Mutational analysis of a minibinder against a secreted protein from Actinomycetes

The target is a secreted protein from Actinomycetes, or possibly one domain of it, with the sequence: MVVTPDTLIRPRPVNHYRMFLTCYGDEFTYGWHHVDLFVHDELGREVNWVHWTVEADGPEAADASVRREEPDLVRTTPWEHHVSEFGMHYWTAEAAWD

The starting binder has the sequence: SLREIAAEAAELLVKVIEDKDEEAEEKLLELLSRLSPDYKREIKRELRHTFYELVFGGGGSTRFRFNRAEAETSDDFSRRFMLRVLDALAVQ

Computed backbone of the complex, before any changes:
Amino acid sequence: MVVTPDTLIRPRPVNHYRMFLTCYGDEFTYGWHHVDLFVHDELGREVNWVHWTVEADGPEAADASVRREEPDLVRTTPWEHHVSEFGMHYWTAEAAWD
Amino acid sequence: SLREIAAEAAELLVKVIEDKDEEAEEKLLELLSRLSPDYKREIKRELRHTFYELVFGGGGSTRFRFNRAEAETSDDFSRRFMLRVLDALAVQ
Repeated sequence: MVVTPDTLIRPRPVNHYRMFLTCYGDEFTYGWHHVDLFVHDELGREVNWVHWTVEADGPEAADASVRREEPDLVRTTPWEHHVSEFGMHYWTAEAAWD
Repeated sequence: SLREIAAEAAELLVKVIEDKDEEAEEKLLELLSRLSPDYKREIKRELRHTFYELVFGGGGSTRFRFNRAEAETSDDFSRRFMLRVLDALAVQ
């Protein structure tokens, strides 16, 4: 009798941090251009926040800066555009390690 | 209004960072915890700017990092304080 070694699907670990990129379109509020990477645990708690400056506002500069600052990080969704209650334009996207 | 709340929160945050004002901290955390989810998200975005300016090097720094586990065990008051602020602003 041959026991097939992997007839069971092991449950994936519930460890699934989600990573989010955010970039901004209102430099006058802050006086610099930047990108934020937020990491949330499975309960939605923020466990990490990484911030770096960029050359310009908006998604194109943000993507270029990710390639420079975190070359192993891949944006996995389109940028979604938002406007804050203060009128600031910003874009969010999900990311993952490559 | 949202602008008045943001201004008050920023003033209290400055007092906590500069003076370690325990009363200001209590007032700030209570103010933040009672905000609606939409206001919590907006105020959180605004307060990150203030934290970045005062605690994490401001516009002269090209990169910084905040980590929850490191903050929980840090002897740096400002990082532990930031953790408390972010928890008060967490949307349930």

All structures here are computational models, and every binding outcome is a prediction drawn from them rather than a measurement.

The first round mutates the binder's strand with R63F and F64D. R63 forms salt bridges with target E69 and E70, while F64 lies against target W49 and H51 and pairs with the H51 backbone. The variant scores far below the starting design, which remains the running best. No reliable complex emerges, plausibly because the mutations remove charge pairing and put a carboxylate against aromatic rings.

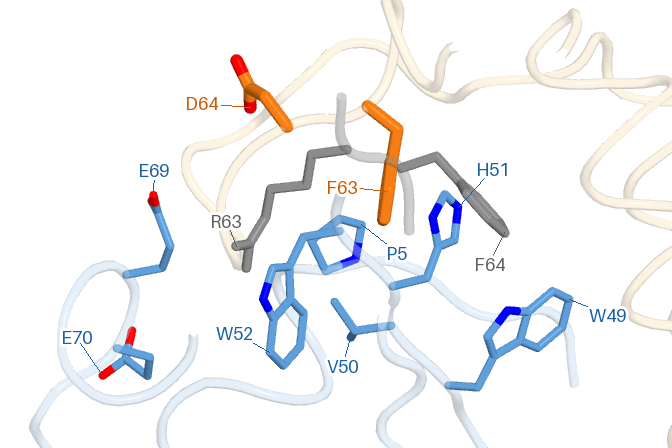
R63F and F64D near target W49, H51, E69 and E70, with old side chains in gray, new ones in orange and target residues in blue. These views use one predicted model apiece and draw its polar contacts as dashes; the text goes by what most predictions agree on, which may be fewer bonds.

Round 2 introduces E42D and H49L in the binder's third helix. E42 touches target S84 and E85, hydrogen bonding to the E85 backbone while close to its negative charge; H49 rests on target Y30 and W32. The pair is predicted to be strongly beneficial and becomes the running best. D42 hydrogen bonds to target S84 and the backbone of E85 and F86, and L49 keeps the aromatic contacts. The shorter acid may fit the loop better, and leucine may suit the rings, but their contributions cannot be separated.

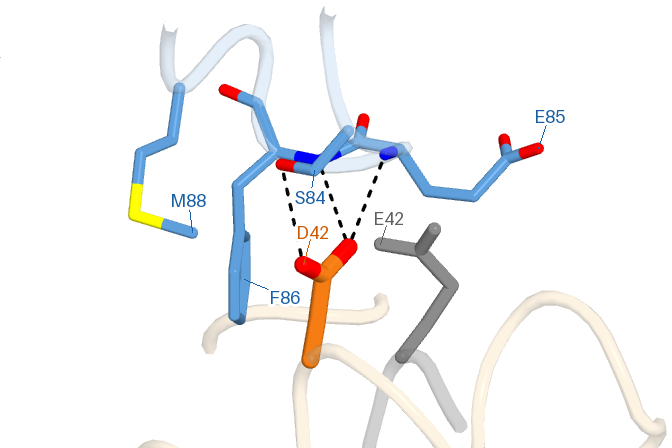
E42D beside target S84, E85 and F86.

Round 3 combines R45L with D76V. Binder R45 contacts target Y24 and M88 and forms a salt bridge with D26, whereas D76, in a loop, has no lasting contact. The calculation disfavors the variant. The pose shifts, L45 meets target F38, M88 and Y90, and binder D42 loses its bond to S84. The new nonpolar contacts may not compensate for the polar ones lost.

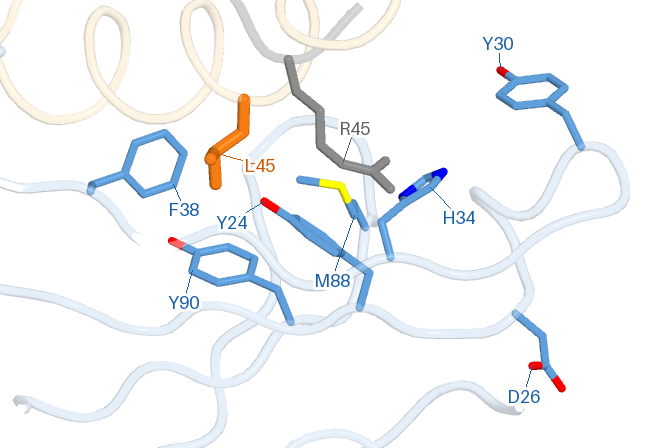
R45L among target Y24, D26, F38, M88 and Y90.

In round 4, Y52L replaces a helical residue lying on target W32 and H51, and S61P a loop residue that grazes target T53. This variant scores above the running best and succeeds it, so both mutations are carried forward. L52 reaches target W49 as well as W32 and H51, while P61 remains peripheral. Leucine may fit better among the rings, and proline may stiffen the loop leading into the strand.

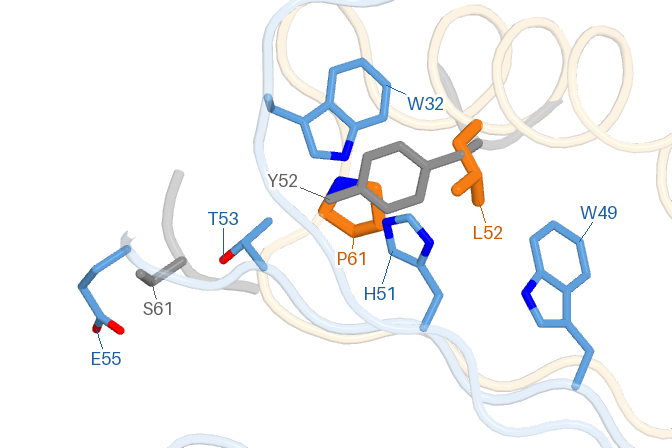
Y52L and S61P near target W32, W49, H51 and T53.

Round 5 tests R3F and R45Q. In the running best, R3 of the first helix leans on target F86, and R45 on target Y24. The pair is predicted to be neutral and is not kept. F3 retains the F86 contact and Q45 hydrogen bonds to Y24, although binder L49 and L52 lose touch with target W32. Neither positive charge appears essential.

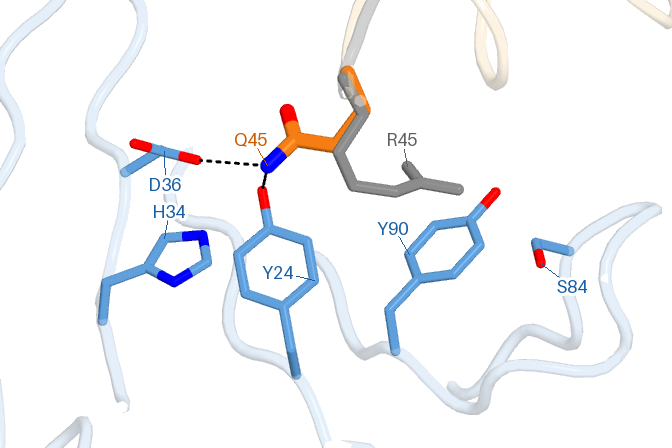
R45Q near target Y24, H34 and Y90.

Round 6 brings D42E and F64E. Binder D42 sits against target E85 and F86 and bonds to the E85 backbone; F64 covers target W49 and H51. The result is computed to be highly unfavorable, and the binder finds no dependable pose. An acid at position 64 again accompanies this outcome, though undoing a mutation from round 2 may also contribute.

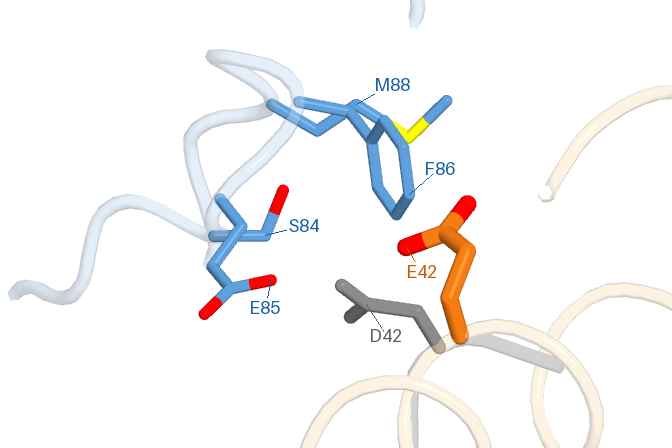
D42E beside target S84, E85 and F86.

The mutations of round 7 are D38K and L52E, both in the third helix. D38 touches the like-charged target E85, and L52 lies among target W32, W49 and H51. The prediction is strongly deleterious. K38 makes no stable contact despite its complementary charge, while E52 hydrogen bonds to H51 but leaves W32. Placing a charge in this aromatic patch probably costs more than the bond returns.

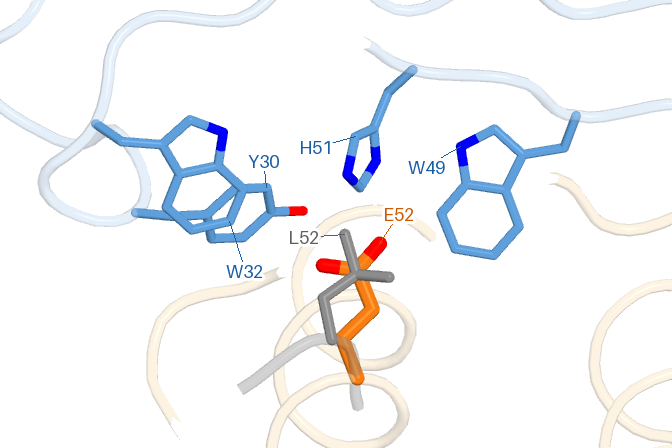
L52E among target W32, W49 and H51.

Round 8 pairs R45L with R48D. Binder R45 touches target Y24, while R48 lies along target F38 and W49 and forms a salt bridge with E46. The variant falls far below the running best and has no well-defined binding mode. Aspartate is short and would repel E46, making R48D a likely cause, although R45L also belonged to a disfavored pair earlier.

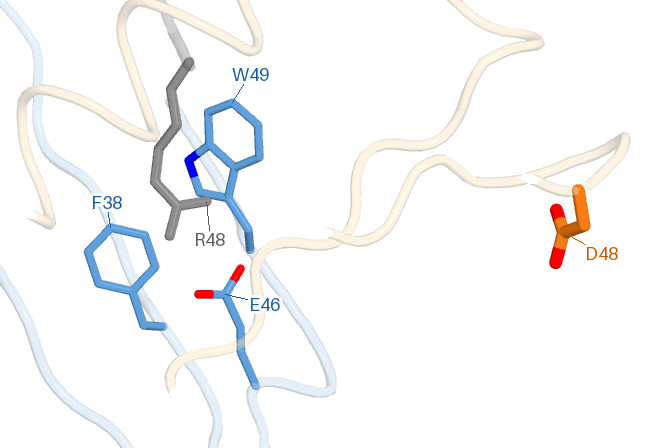
R48D, overlaid on the pose of the running best, with target F38, E46 and W49.

Round 9 makes R3D, at the contact with target F86, and F66M, where the binder's strand meets target W49 through both side chain and backbone. The calculation shows no real preference, and the running best stands. D3 still touches F86. M66 keeps the backbone bond but loses the side-chain contact, and binder F51 now rests on W49, perhaps in compensation.

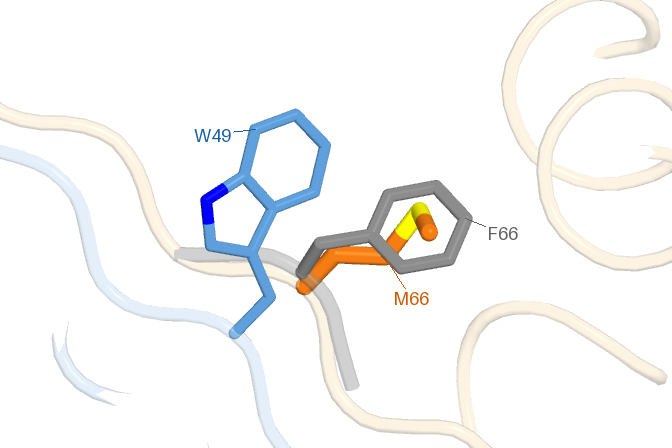
F66M next to target W49.

In round 10, D38Q alters the binder residue beside target E85, and L86A shortens one in the fifth helix that only brushes target E46. Together they are computed to be markedly unfavorable. Q38 leaves E85, and binder N67 loses its bond to the target V47 backbone, while binder K44 gains a salt bridge with E46. These changes do not readily explain so large a loss; L86 may help support the binder's own fold.

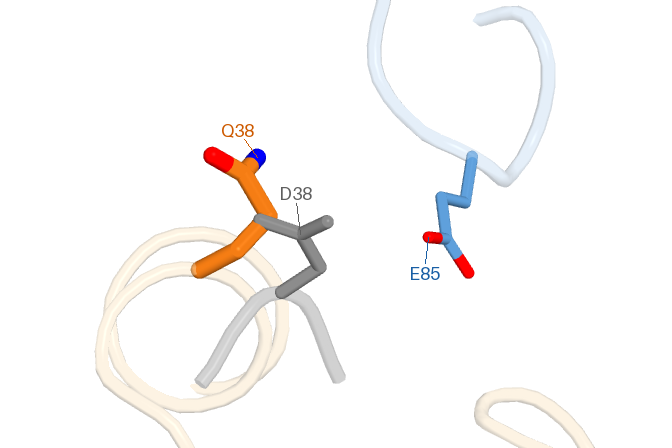
D38Q near target E85.

Round 11 applies P61Y and R68Q. Binder P61 skims target H51 and T53, while R68, just past the strand, bonds to the backbone of target E46 and V47 and lies against V47. The variant scores below the running best. Y61 stays marginal, and Q68 keeps the V47 pairing and bonds to target E46 and N48, but binder N67 loses its bond to V47 and L49 its contact with target W32. Those losses, or the removal of proline, may outweigh the new bonds.

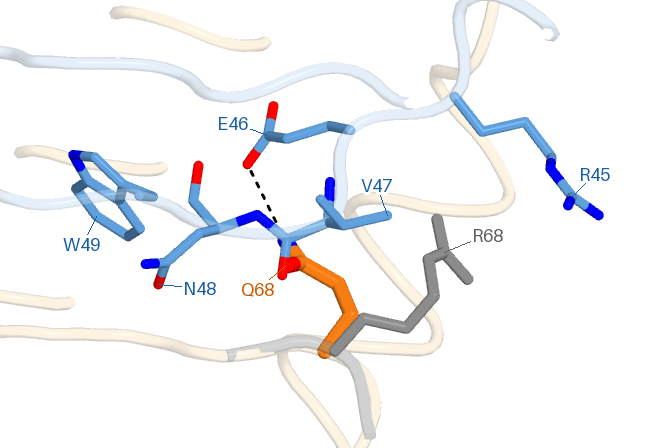
R68Q alongside target E46, V47 and N48.

Round 12 couples G59A, in a loop at the fringe of target W32, with R68E, at the contact with target E46 and V47. The calculation strongly disfavors this combination. E68 has no persistent contact, and binder L49 and L52 both come away from W32. Repulsion from E46 is a plausible cause, and alanine may also restrict the loop.

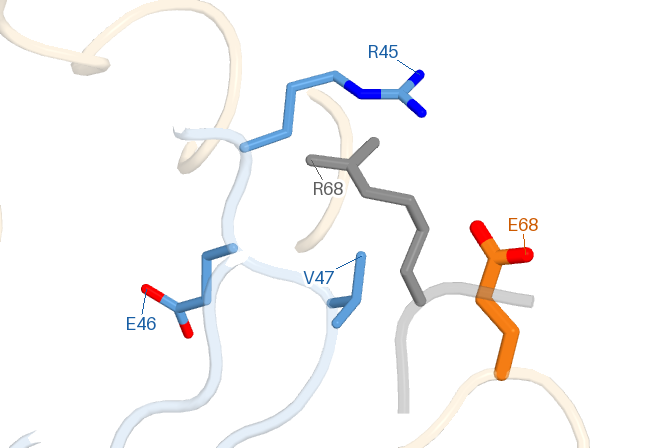
R68E near target R45, E46 and V47.

Round 13 introduces L49E and F64M. Binder L49 contacts target Y30, W32 and H34, and F64 contacts target W49 and H51. The predicted effect is neutral, so neither is retained. E49 keeps Y30 and hydrogen bonds to H34, which may offset leaving W32 and approaching target D36. M64 preserves the contacts of phenylalanine, suggesting that a flexible nonpolar chain can stand in for the ring.

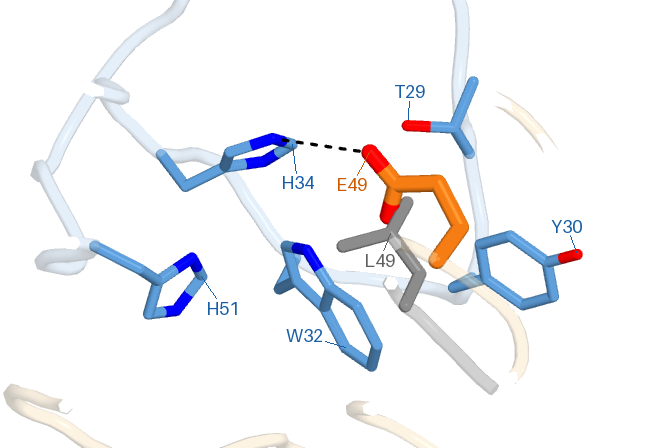
L49E among target Y30, W32 and H34.

In round 14, F51K changes a helical residue with only slight contact to target W49, and F64L changes the strand residue over W49 and H51. The pair is predicted to be severely deleterious, with no credible complex. Lysine may disrupt nonpolar packing within the binder, or branched leucine may fit where methionine does only poorly; the round cannot distinguish these explanations.

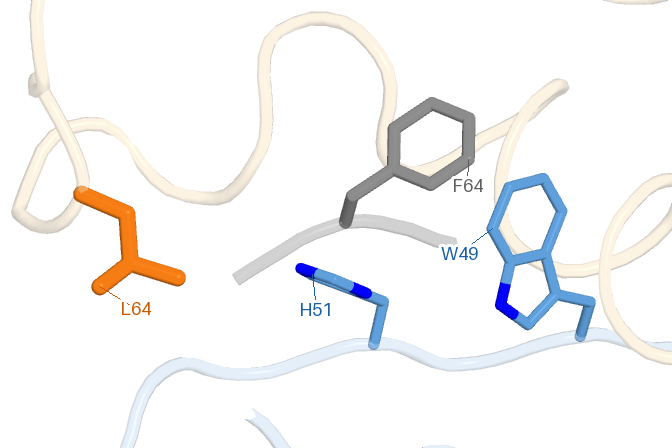
F64L, overlaid on the pose of the running best, with target W49 and H51.

Round 15 tests L52M and R65G. Binder L52 sits among target W32, W49 and H51, while R65, in the strand, lightly touches target N48, W49 and V50. This variant scores far below the running best. M52 retains W49 and H51, but neither it nor binder L49 reaches W32. Since loss of W32 contact was tolerated in round 5, a strand loosened by glycine may be an important part of the cost.

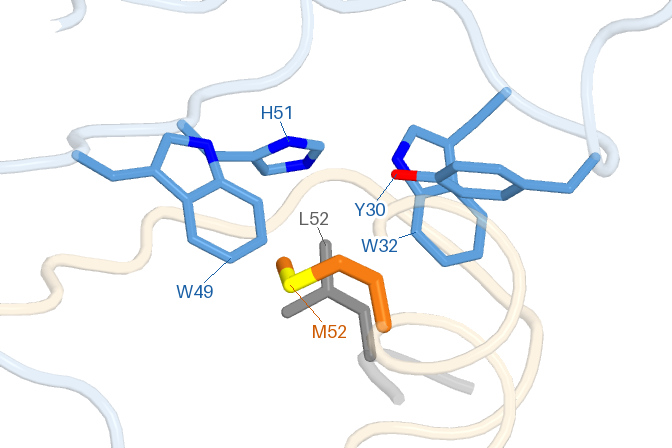
L52M among target W32, W49 and H51.

Round 16 combines R48W with P61R. Binder R48 contacts target F38 and W49 and pairs with E46, and P61 lies at the margin near target H51 and T53. The outcome is computed to be very unfavorable. The pose shifts as W48 settles on W49 and H51, giving up F38 and the salt bridge, while R61 remains peripheral. Binder K44 now pairs with E46, but this apparently cannot make up for the reach and charge of arginine or the lost proline.

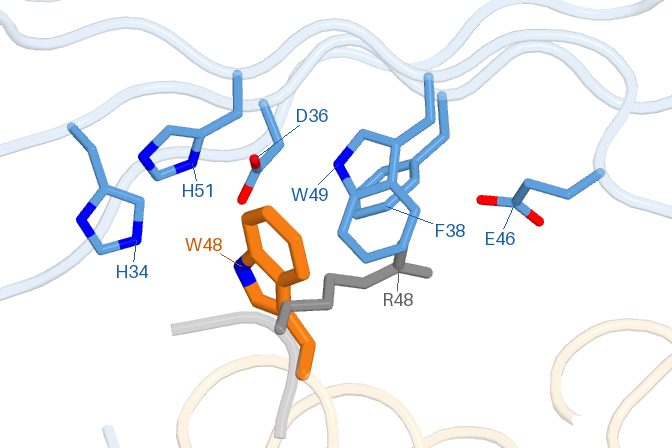
R48W near target F38, E46, W49 and H51.

Round 17 joins G60S, in the loop grazing target W32, with R68E, where arginine bonds to the backbone of target E46 and V47. The variant is predicted to be deleterious. S60 contacts W32 and hydrogen bonds to target H51. E68 keeps V47 this time but loses E46, and binder N67 loses its bond to V47, again suggesting that an acid suits this site poorly.

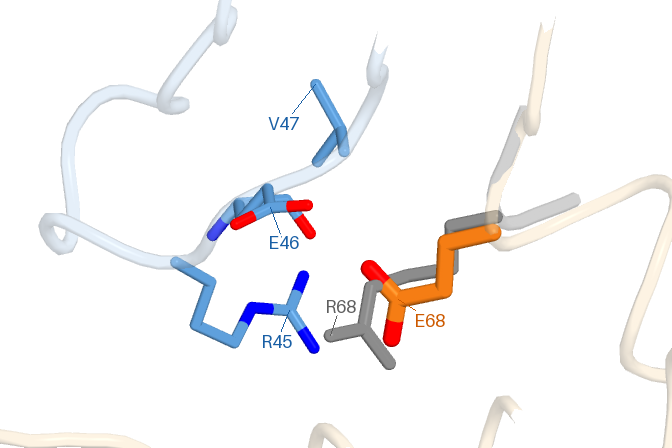
R68E beside target R45, E46 and V47.

The best design overall is that of round 4, which carries E42D, H49L, Y52L and S61P. It scores far above the starting design and has a confidently predicted interface. Its sequence is: SLREIAAEAAELLVKVIEDKDEEAEEKLLELLSRLSPDYKRDIKRELRLTFLELVFGGGGPTRFRFNRAEAETSDDFSRRFMLRVLDALAVQ

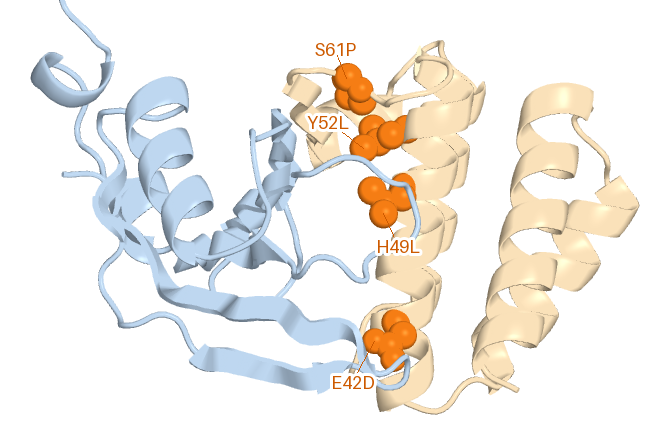
The final complex, with the target in pale blue, the binder in pale orange and side chains that differ from the start as orange spheres.

The predictions favor a binder whose strand, at positions 62 to 68, pairs with the target backbone between V47 and T53, with a helix covering the neighboring aromatic surface. Over target W49 and H51, position 64 does best with phenylalanine or methionine, and position 66 tolerates either. The favored helix has leucine at 52, among target W32, W49 and H51, and leucine at the more permissive position 49. Arginines at 48 and 68 suit the region around target E46, and R63 complements target E69 and E70. At the target's E85–F86 loop, the calculation favors a short aspartate at 42, while position 3 accepts varied side chains and 45 accepts glutamine.

The predictions argue against acids at binder positions 48, 52, 64 and 68, tryptophan at 48, leucine at 45 and glycine within the strand. They also counsel care with F51, P61 and L86, which make little target contact but may hold the binder in shape. Because every mutation was tested in a pair, each of these preferences remains an inference.